# Side-chain substitutions in a minibinder against a SAM-dependent methyltransferase

The target is a SAM-dependent methyltransferase from Alphaproteobacteria.

Target sequence: MQDDGLFDEEVAATYDDDGGISAPELVDPAVNLLAEFAGGGRVLEFAIGTGRLALPLARKGVQVEGIELSRAMVSRLRAKEGGAEIPVVIGDMATTRVERRFSLVYLAFNTINNLTSQEAQVACFLNAAAHLETDGHFLIEVGVPPLQRLPLGETILAFDRSESHWGVDEYDVVNQNFSSHHIWFRDGSYRHFSVPFRYAWPAEFDLMARLAGLKLKDRWGGWKKEPFTKVSDRHVSIWQKIAD

Starting minibinder: DEELEELLEEIEDTLVDIVELMEYPDVYENPPIRAKLEEAFDRLFDLKDEYREQSDDTDEVEAIVQYALSVAFGN

Co-folded model of the target and the binder:
């Protein structure tokens, strides 16, 4: 039942022109930019998941490897076309070593925020640098903290409201933490869950990069190299390893 | 325990389903996909509750639920 419920005909009809489940145009700008910075070399994805970026990148002829904490994600990746050929080490992106150097290491989908201390985020930058060849690049995609939307003195921003789910982010701007609070409604009762995150500003990431021997090369507002401006809600940032 | 291992496998498979649903654009603005996401979370929570009934050691299951929420709704 799970297979039918995930990608049934109703979901497929919503995405008619993409040939069903996968939608290459949904990831094409990211894959194109990553291939550009791979420069014909090997690439390492932190938190590779089920291969959303890695599989299309590999289909373009890039040698992709990954680090992934979840065995279930890797198992699902292995079941996909081309997935068995991608080497993946089970482990934490902040500390796990692969015994190769890469022209590109990348981390997408806000995943740096899942490292909930500044120390862990710095460790991730150090680990990325340890995996880079000289002149290699580390790339992150992450949101800009949306604190311009907070009224003065407020700490909470709503991010979702539906009949089944209410979600608010609660910010601690002193420690640069935020918690996503979820209230999940079902049949007259509710459940409450909180998920912790840490945000960092682009300039703080630049300092973490400097601690790791990396220098900012480019920063864009998105995967199509949109200008990064004071109203951008995310950034794609690229640092280069200067000397080894 | 074989029964707990089967529950954990179902919990992990449900997490992966959630991750893959989030790969679609416009998840929150696409009612069929949003409905499948909410159904997957309902199943995840029910499986977590069933696991709790059989084990006092729930740290791993709690971490899976936290990760699913971070993927679907997190930064």
């Amino acid at each position: 039942m799970q297979d039918d419920g995930l990608f049934d005909e109703e979901v497929a009809a919503t995405y008619d022109d993409d040939g069903g489940i996968s939608a290459p145009e949904l990831v094409d700008p990211a894959v194109n930019l990553l291939a550009e910075f791979a420069g014909g070399g090997r690439v390492l994805e932190f938190a590779i998941g089920t291969g959303r970026l890695a599989l299309p990148l590999a289909r373009k002829g890039v040698q992709v490897e990954g680090i992934e904490l979840s065995r279930a994600m890797v198992s699902r990746l292995r079941a996909k076309e081309g997935g068995a050929e991608i080497p993946v080490v089970i482990g934490d992106m902040a500390t796990t070593r692969v015994e190769r150097r890469f022209s590109l290491v990348y981390l997408a989908f806000n995943t740096i925020n899942n490292l909930t201390s500044q120390e862990a985020q710095v460790a991730c930058f150090l680990n990325a640098a340890a995996h880079l060849e000289t002149d290699g690049h580390f790339l992150i995609e992450v949101g800009v903290p949306p604190l311009q939307r907070l009224p003065l003195g407020e700490t909470i921003l709503a991010f979702d409201r539906s009949e089944s789910h209410w979600g608010v982010d609660e910010y601690d701007v002193v420690n640069q933490n935020f918690s996503s609070h979820h209230i999940w409604f079902r049949d007259g009762s509710y459940r409450h869950f909180s998920v912790p995150f840490r945000y960092a500003w682009p300039a703080e990431f630049d300092l973490m990069a400097r601690l790791a021997g990396l220098k900012l090369k480019d920063r864009w507002g998105g995967w199509k190299k949109e200008p990064f401006t004071k109203v951008s809600d995310r950034h794609v940032s690229i640092w280069q390893k200067i000397a080894d | 325990d074989e029964e707990l291992e089967e529950l954990l496998e179902e919990i992990e498979d449900t997490l992966v389903d959630i991750v893959e649903l989030m790969e679609y654009p416009d998840v929150y603005e696409n009612p069929p996909i949003r409905a499948k996401l909410e159904e997957a979370f309902d199943r995840l929570f029910d499986l977590k509750d069933e696991y709790r009934e059989q084990s006092d050691d729930t740290d791993e299951v709690e971490a899976i639920v936290q990760y699913a929420l971070s993927v679907a709704f997190g930064n």

All structures here are computer models, and the effects on binding were predicted from their interfaces, not measured.

## Round 1: D17N and E23F

In the D17N/E23F variant, predicted recognition of the target was poorer. In the binder's first helix, D17 had touched target L6 and formed a salt bridge with R76, whereas neutral N17 found no steady partner. F23 still lay against target R52 but could not keep the glutamate's hydrogen bond to T50. Either polar loss may have mattered, and the starting design remained the parent.

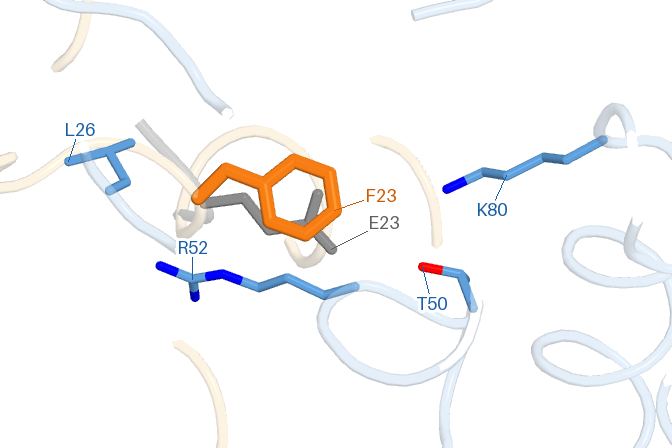
E23F near target T50 and R52, with the old side chain gray, the new one orange and target residues blue. Here and below, any dashes link polar atoms that lie close in one sampled model; a bond that most other predictions lack is treated as absent in the text.

## Round 2: E20D and G74S

The E20D/G74S variant was predicted to bind far better, and it became the parent. In helix 1, the shorter D20 kept the salt bridge to target R76, gave up the one to K80 and gained a hydrogen bond to T50. In helix 3, G74 had only grazed target F197, while S74 hydrogen-bonded to the F109 backbone and, through its own backbone, to N110.

The pose shifted, and binder Y28 settled against target F159 and D160. Both new side chains plausibly served as short polar anchors, but their contributions could not be separated.

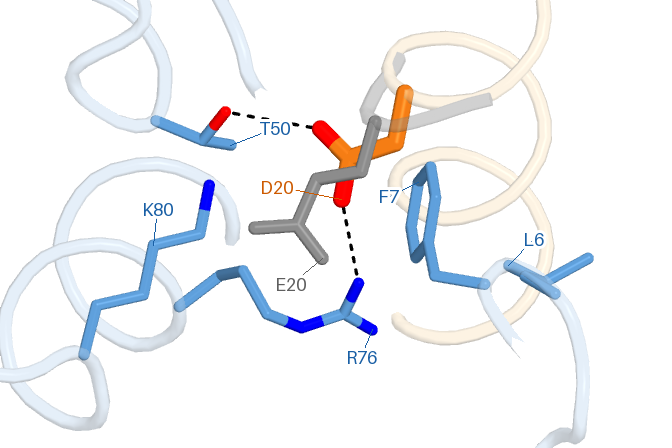
E20D with target T50, R76 and K80.

## Round 3: D26N and F73D

With D26N and F73D on the binder, predicted binding fell far below the parent's. Loop position 26 had no steady contact either way. F73, in helix 3, had rested on target H182 and F193, but aspartate only brushed F159 and F197. The binder moved and lost its S74 hydrogen bonds. Swapping a ring for a small charged group on an aromatic surface was the likelier cause.

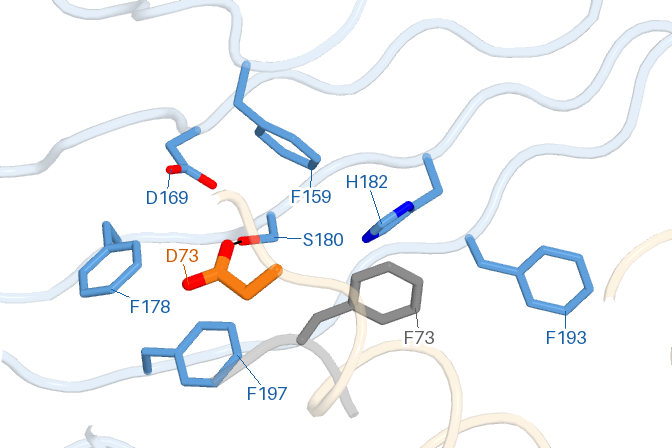
F73D near target F159, H182, F193 and F197.

## Round 4: D42M and Q66M

Variant D42M/Q66M behaved as a severely compromised binder in the model. M42, in helix 2, lay against target W184 and R186 but lacked the aspartate's salt bridge to R186. M66, in helix 3, touched target V195 in place of glutamine's hydrogen bond to the S194 backbone. The pose shifted, and the nonpolar contacts apparently did not repay the polar ones lost.

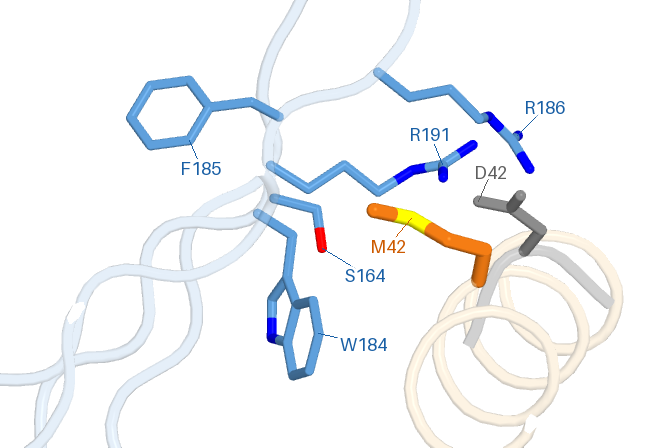
D42M beside target W184 and R186.

## Round 5: Y67K and S74F

In the Y67K/S74F variant, predicted recognition was much poorer. Y67, in helix 3, had hydrogen-bonded to target E68 and leaned on target L69 and S70, none of which lysine held. F74 reached target S180, H182 and F197 in a shifted pose, abandoning the serine's bonds to F109 and N110. Helix 3 thus gave up its hydrogen bonding at both positions, and either could explain the drop.

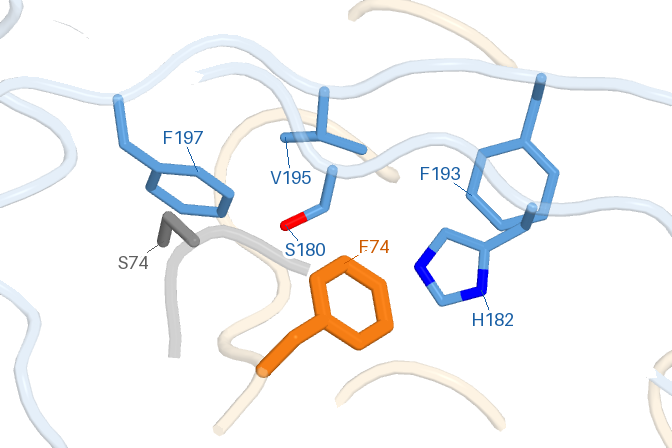
S74F near target S180, H182 and F197, with the old binder laid onto the new pose.

## Round 6: E23Q and L69F

The E23Q/L69F variant was predicted to bind about as well as the parent, which was retained. Q23 preserved both the packing and the backbone hydrogen bond with target R52, suggesting that a charge was not essential there. F69, in helix 3, sat on target F193 as leucine had, so the ring seemed tolerated without adding a partner.

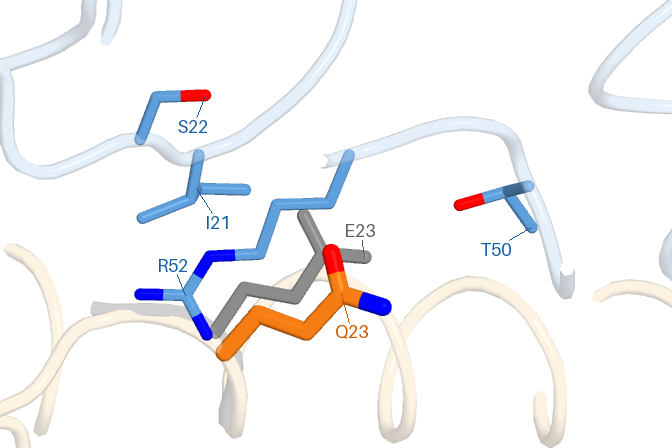
E23Q near target T50 and R52.

## Round 7: K48Q and S70A

With K48Q and S70A on the binder, predicted binding rose, and this variant became the parent. K48, in helix 2, had no steady contact, and glutamine only skimmed target R191. Alanine at helix 3 position 70 brushed target N114, V195 and F197 just as serine had. Binder F45 gained contact with target R186.

These small changes do not clearly explain the gain. Less positive charge near R191, or alanine's preference for helices, may have helped.

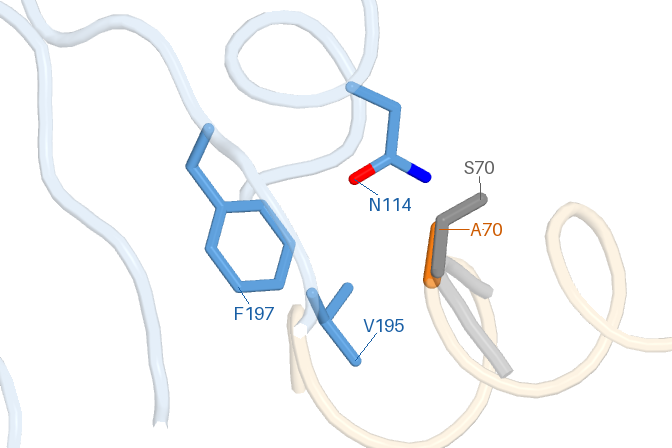
S70A with target N114, V195 and F197.

## Round 8: F41E and N75Q

Variant F41E/N75Q was modelled as a far weaker binder, and it adopted a different pose. F41, in helix 2, had packed against target W184 and F193, while glutamate made no lasting contact. At the binder's C-terminus, N75's backbone bond to target N110 gave way to a glancing contact with R161. Losing the aromatic packing probably helped dislodge the binder.

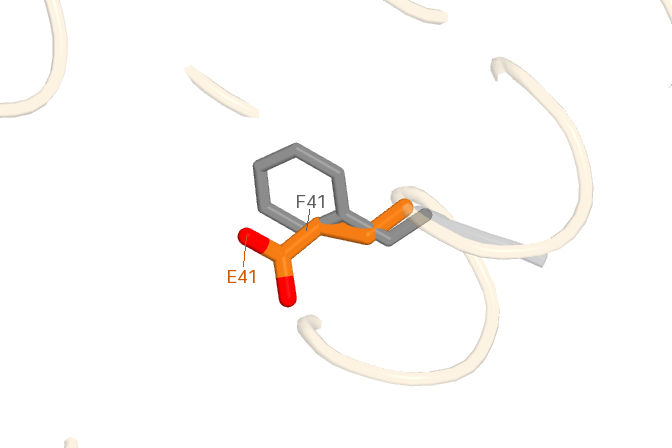
F41E, with the old binder laid onto the new pose and no target residue close enough to draw.

## Round 9: E23L and L69W

In the E23L/L69W variant, predicted recognition was far poorer. E23, salt-bridged to target R52 in this parent, became a leucine that touched F109 instead. W69 stayed on target F193, but the pose shifted and binder F45 lost contact with F193 and R186. Given round 6, position 23 may need polarity, or tryptophan may exceed the room at 69.

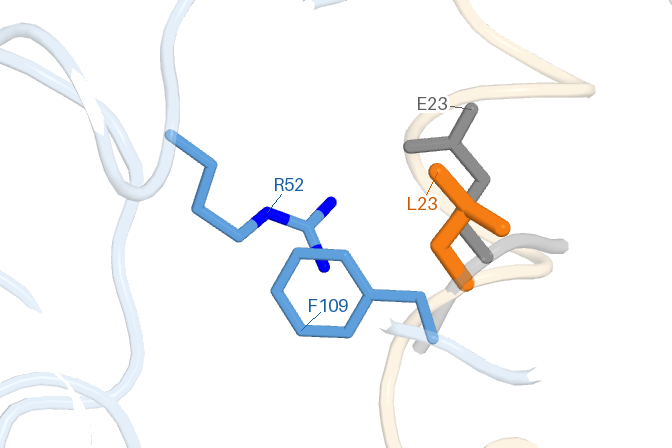
E23L near target R52 and F109, with the old binder laid onto the new pose.

## Round 10: E39K and L69R

The E39K/L69R variant was predicted to bind much worse. No reliable pose emerged, so its contacts could not be read. In the parent, E39 in helix 2 had no steady partner, whereas binder L69 lay on target F193. Putting a charge on that hydrophobic contact was the more obvious suspect, though the charge reversal at 39 could have contributed.

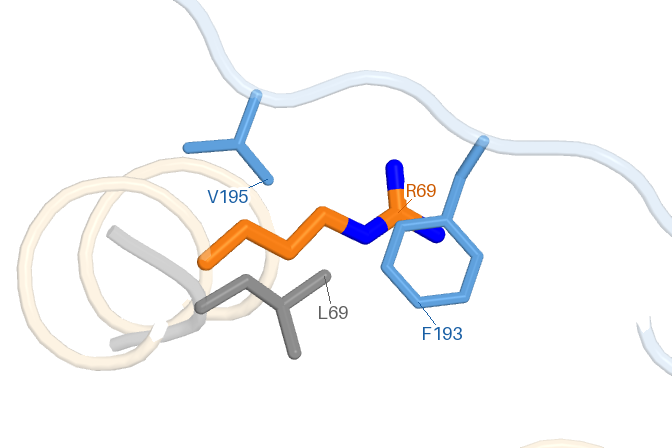
L69R with target F193 and V195.

## Round 11: D46R and A70F

With D46R and A70F on the binder, predicted binding dropped sharply. D46, in helix 2, had formed a salt bridge with target R186. Arginine, which would be expected to repel that partner, held no contact. F70 packed against target N114, V195 and P196, more fully than alanine had, but this either failed to compensate or was itself too bulky.

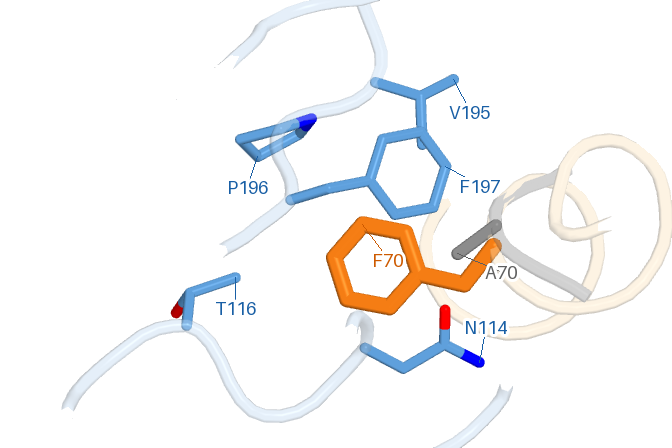
A70F against target N114, V195 and P196.

## Round 12: E38I and D42W

Variant E38I/D42W behaved as a badly compromised binder in the prediction. In helix 2, I38 traded a hydrogen bond to target S164 for packing on W184. W42 spread across target W184, F185, R186 and R191 but gave up the R186 salt bridge. The pose shifted, and binder D17 lost its bridge to target R76. As in round 4, hydrophobic contact seemed a poor replacement for these polar pairings.

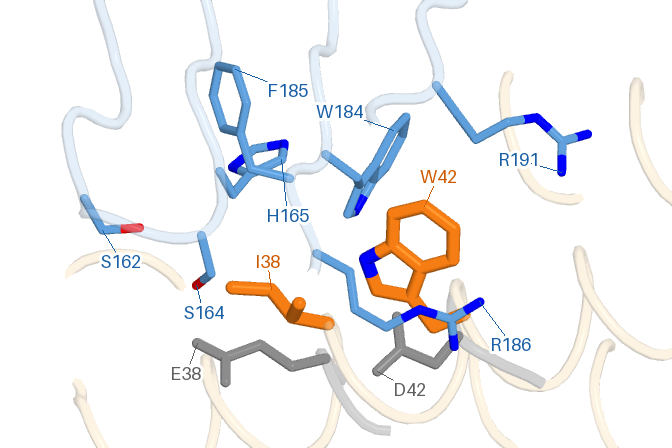
D42W and E38I near target S164, W184, R186 and R191.

## Round 13: F45M and S74I

In the F45M/S74I variant, predicted recognition was much poorer, and the model could not place the binder with confidence. The parent's F45, in helix 2, had contacted target W184, R186, R191 and F193, while its S74 bonded to F109 and N110. Methionine lacks the flat ring and isoleucine the hydroxyl, so either substitution could have removed an anchor.

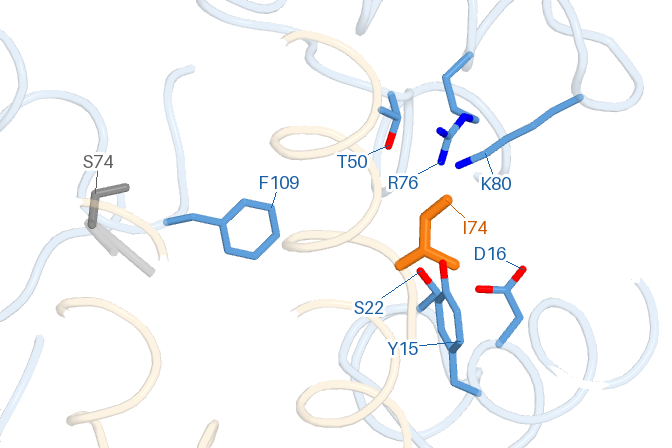
S74I, with the variant laid onto the parent's pose and target residues including Y15, T50 and F109 drawn.

## Round 14: D13E and Y24K

The D13E/Y24K variant was predicted to bind about as well, leaving the parent in place. Position 13, in helix 1, only grazed target R76 with either acid. In the following loop, Y24 had loosely touched target Y15, D18, G20 and I21, while lysine packed on Y15 and formed a salt bridge with D18. The new bridge brought no evident net gain, perhaps because exposed ion pairs compete with water.

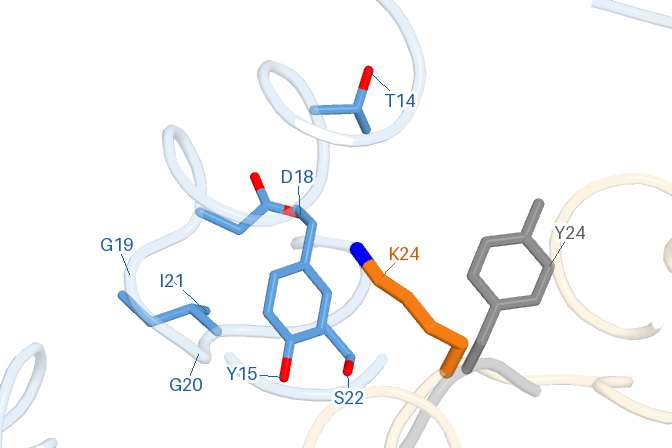
Y24K near target Y15 and D18.

## Round 15: K36D and F73R

With K36D and F73R on the binder, predicted binding was far lower. Position 36, in helix 2, exchanged packing on target V11 for a hydrogen bond to Y15. R73 left target H182 and F193 for F159, S180 and F197 and a salt bridge with D169. The pose shifted, and binder L37 and F41 lost target W184 and F193, respectively. Together with round 3, this suggested that neither charge replaces the ring at 73.

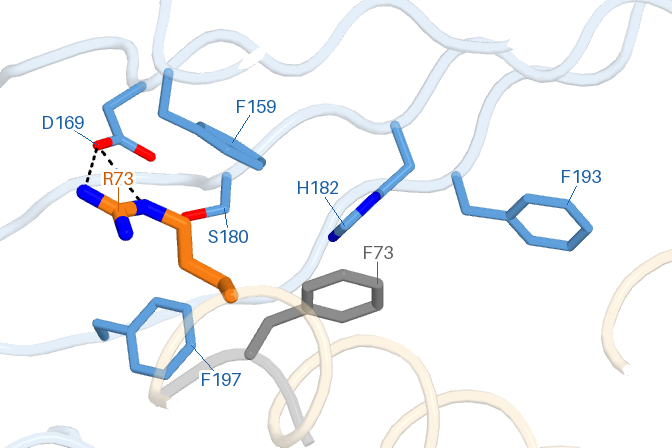
F73R among target F159, D169, H182 and F197.

## What this target wants from a binder

The best design came from round 7 and carried E20D, K48Q, S70A and G74S. It was predicted to bind far better than the start, with a confidently modelled interface.

Final minibinder: DEELEELLEEIEDTLVDIVDLMEYPDVYENPPIRAKLEEAFDRLFDLQDEYREQSDDTDEVEAIVQYALAVAFSN

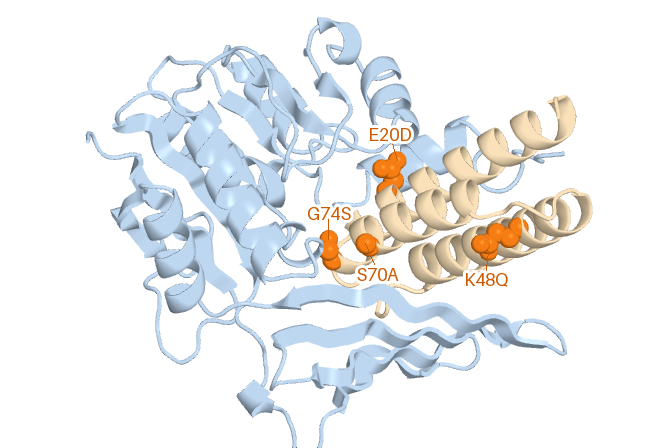
The final complex, with the target pale blue, the binder pale orange and side chains that differ from the start as orange spheres.

Substitutions were always paired, so preferences at single positions are inferences. The predictions favor a hydrophobic center over target H182, W184 and F193, supplied by binder F41, F45 and F73, with leucine or phenylalanine at 69.

Around that center, they favor acids facing the target's arginines: binder D17 and D20 toward R76, and D42 and D46 toward R186. Binder position 23 accepted glutamate or glutamine against target R52. Hydrogen bonds also appear worth keeping, from binder E38 to target S164, Y67 to E68, and S74 to the F109 backbone. Small residues at binder positions 70 and 74 and neutral glutamine at 48 accompanied the predicted gains.

The predictions argue against charges at binder positions 41, 69 and 73, bulky side chains at 70 or 74, and trading salt bridges or hydrogen bonds for extra hydrophobic contact.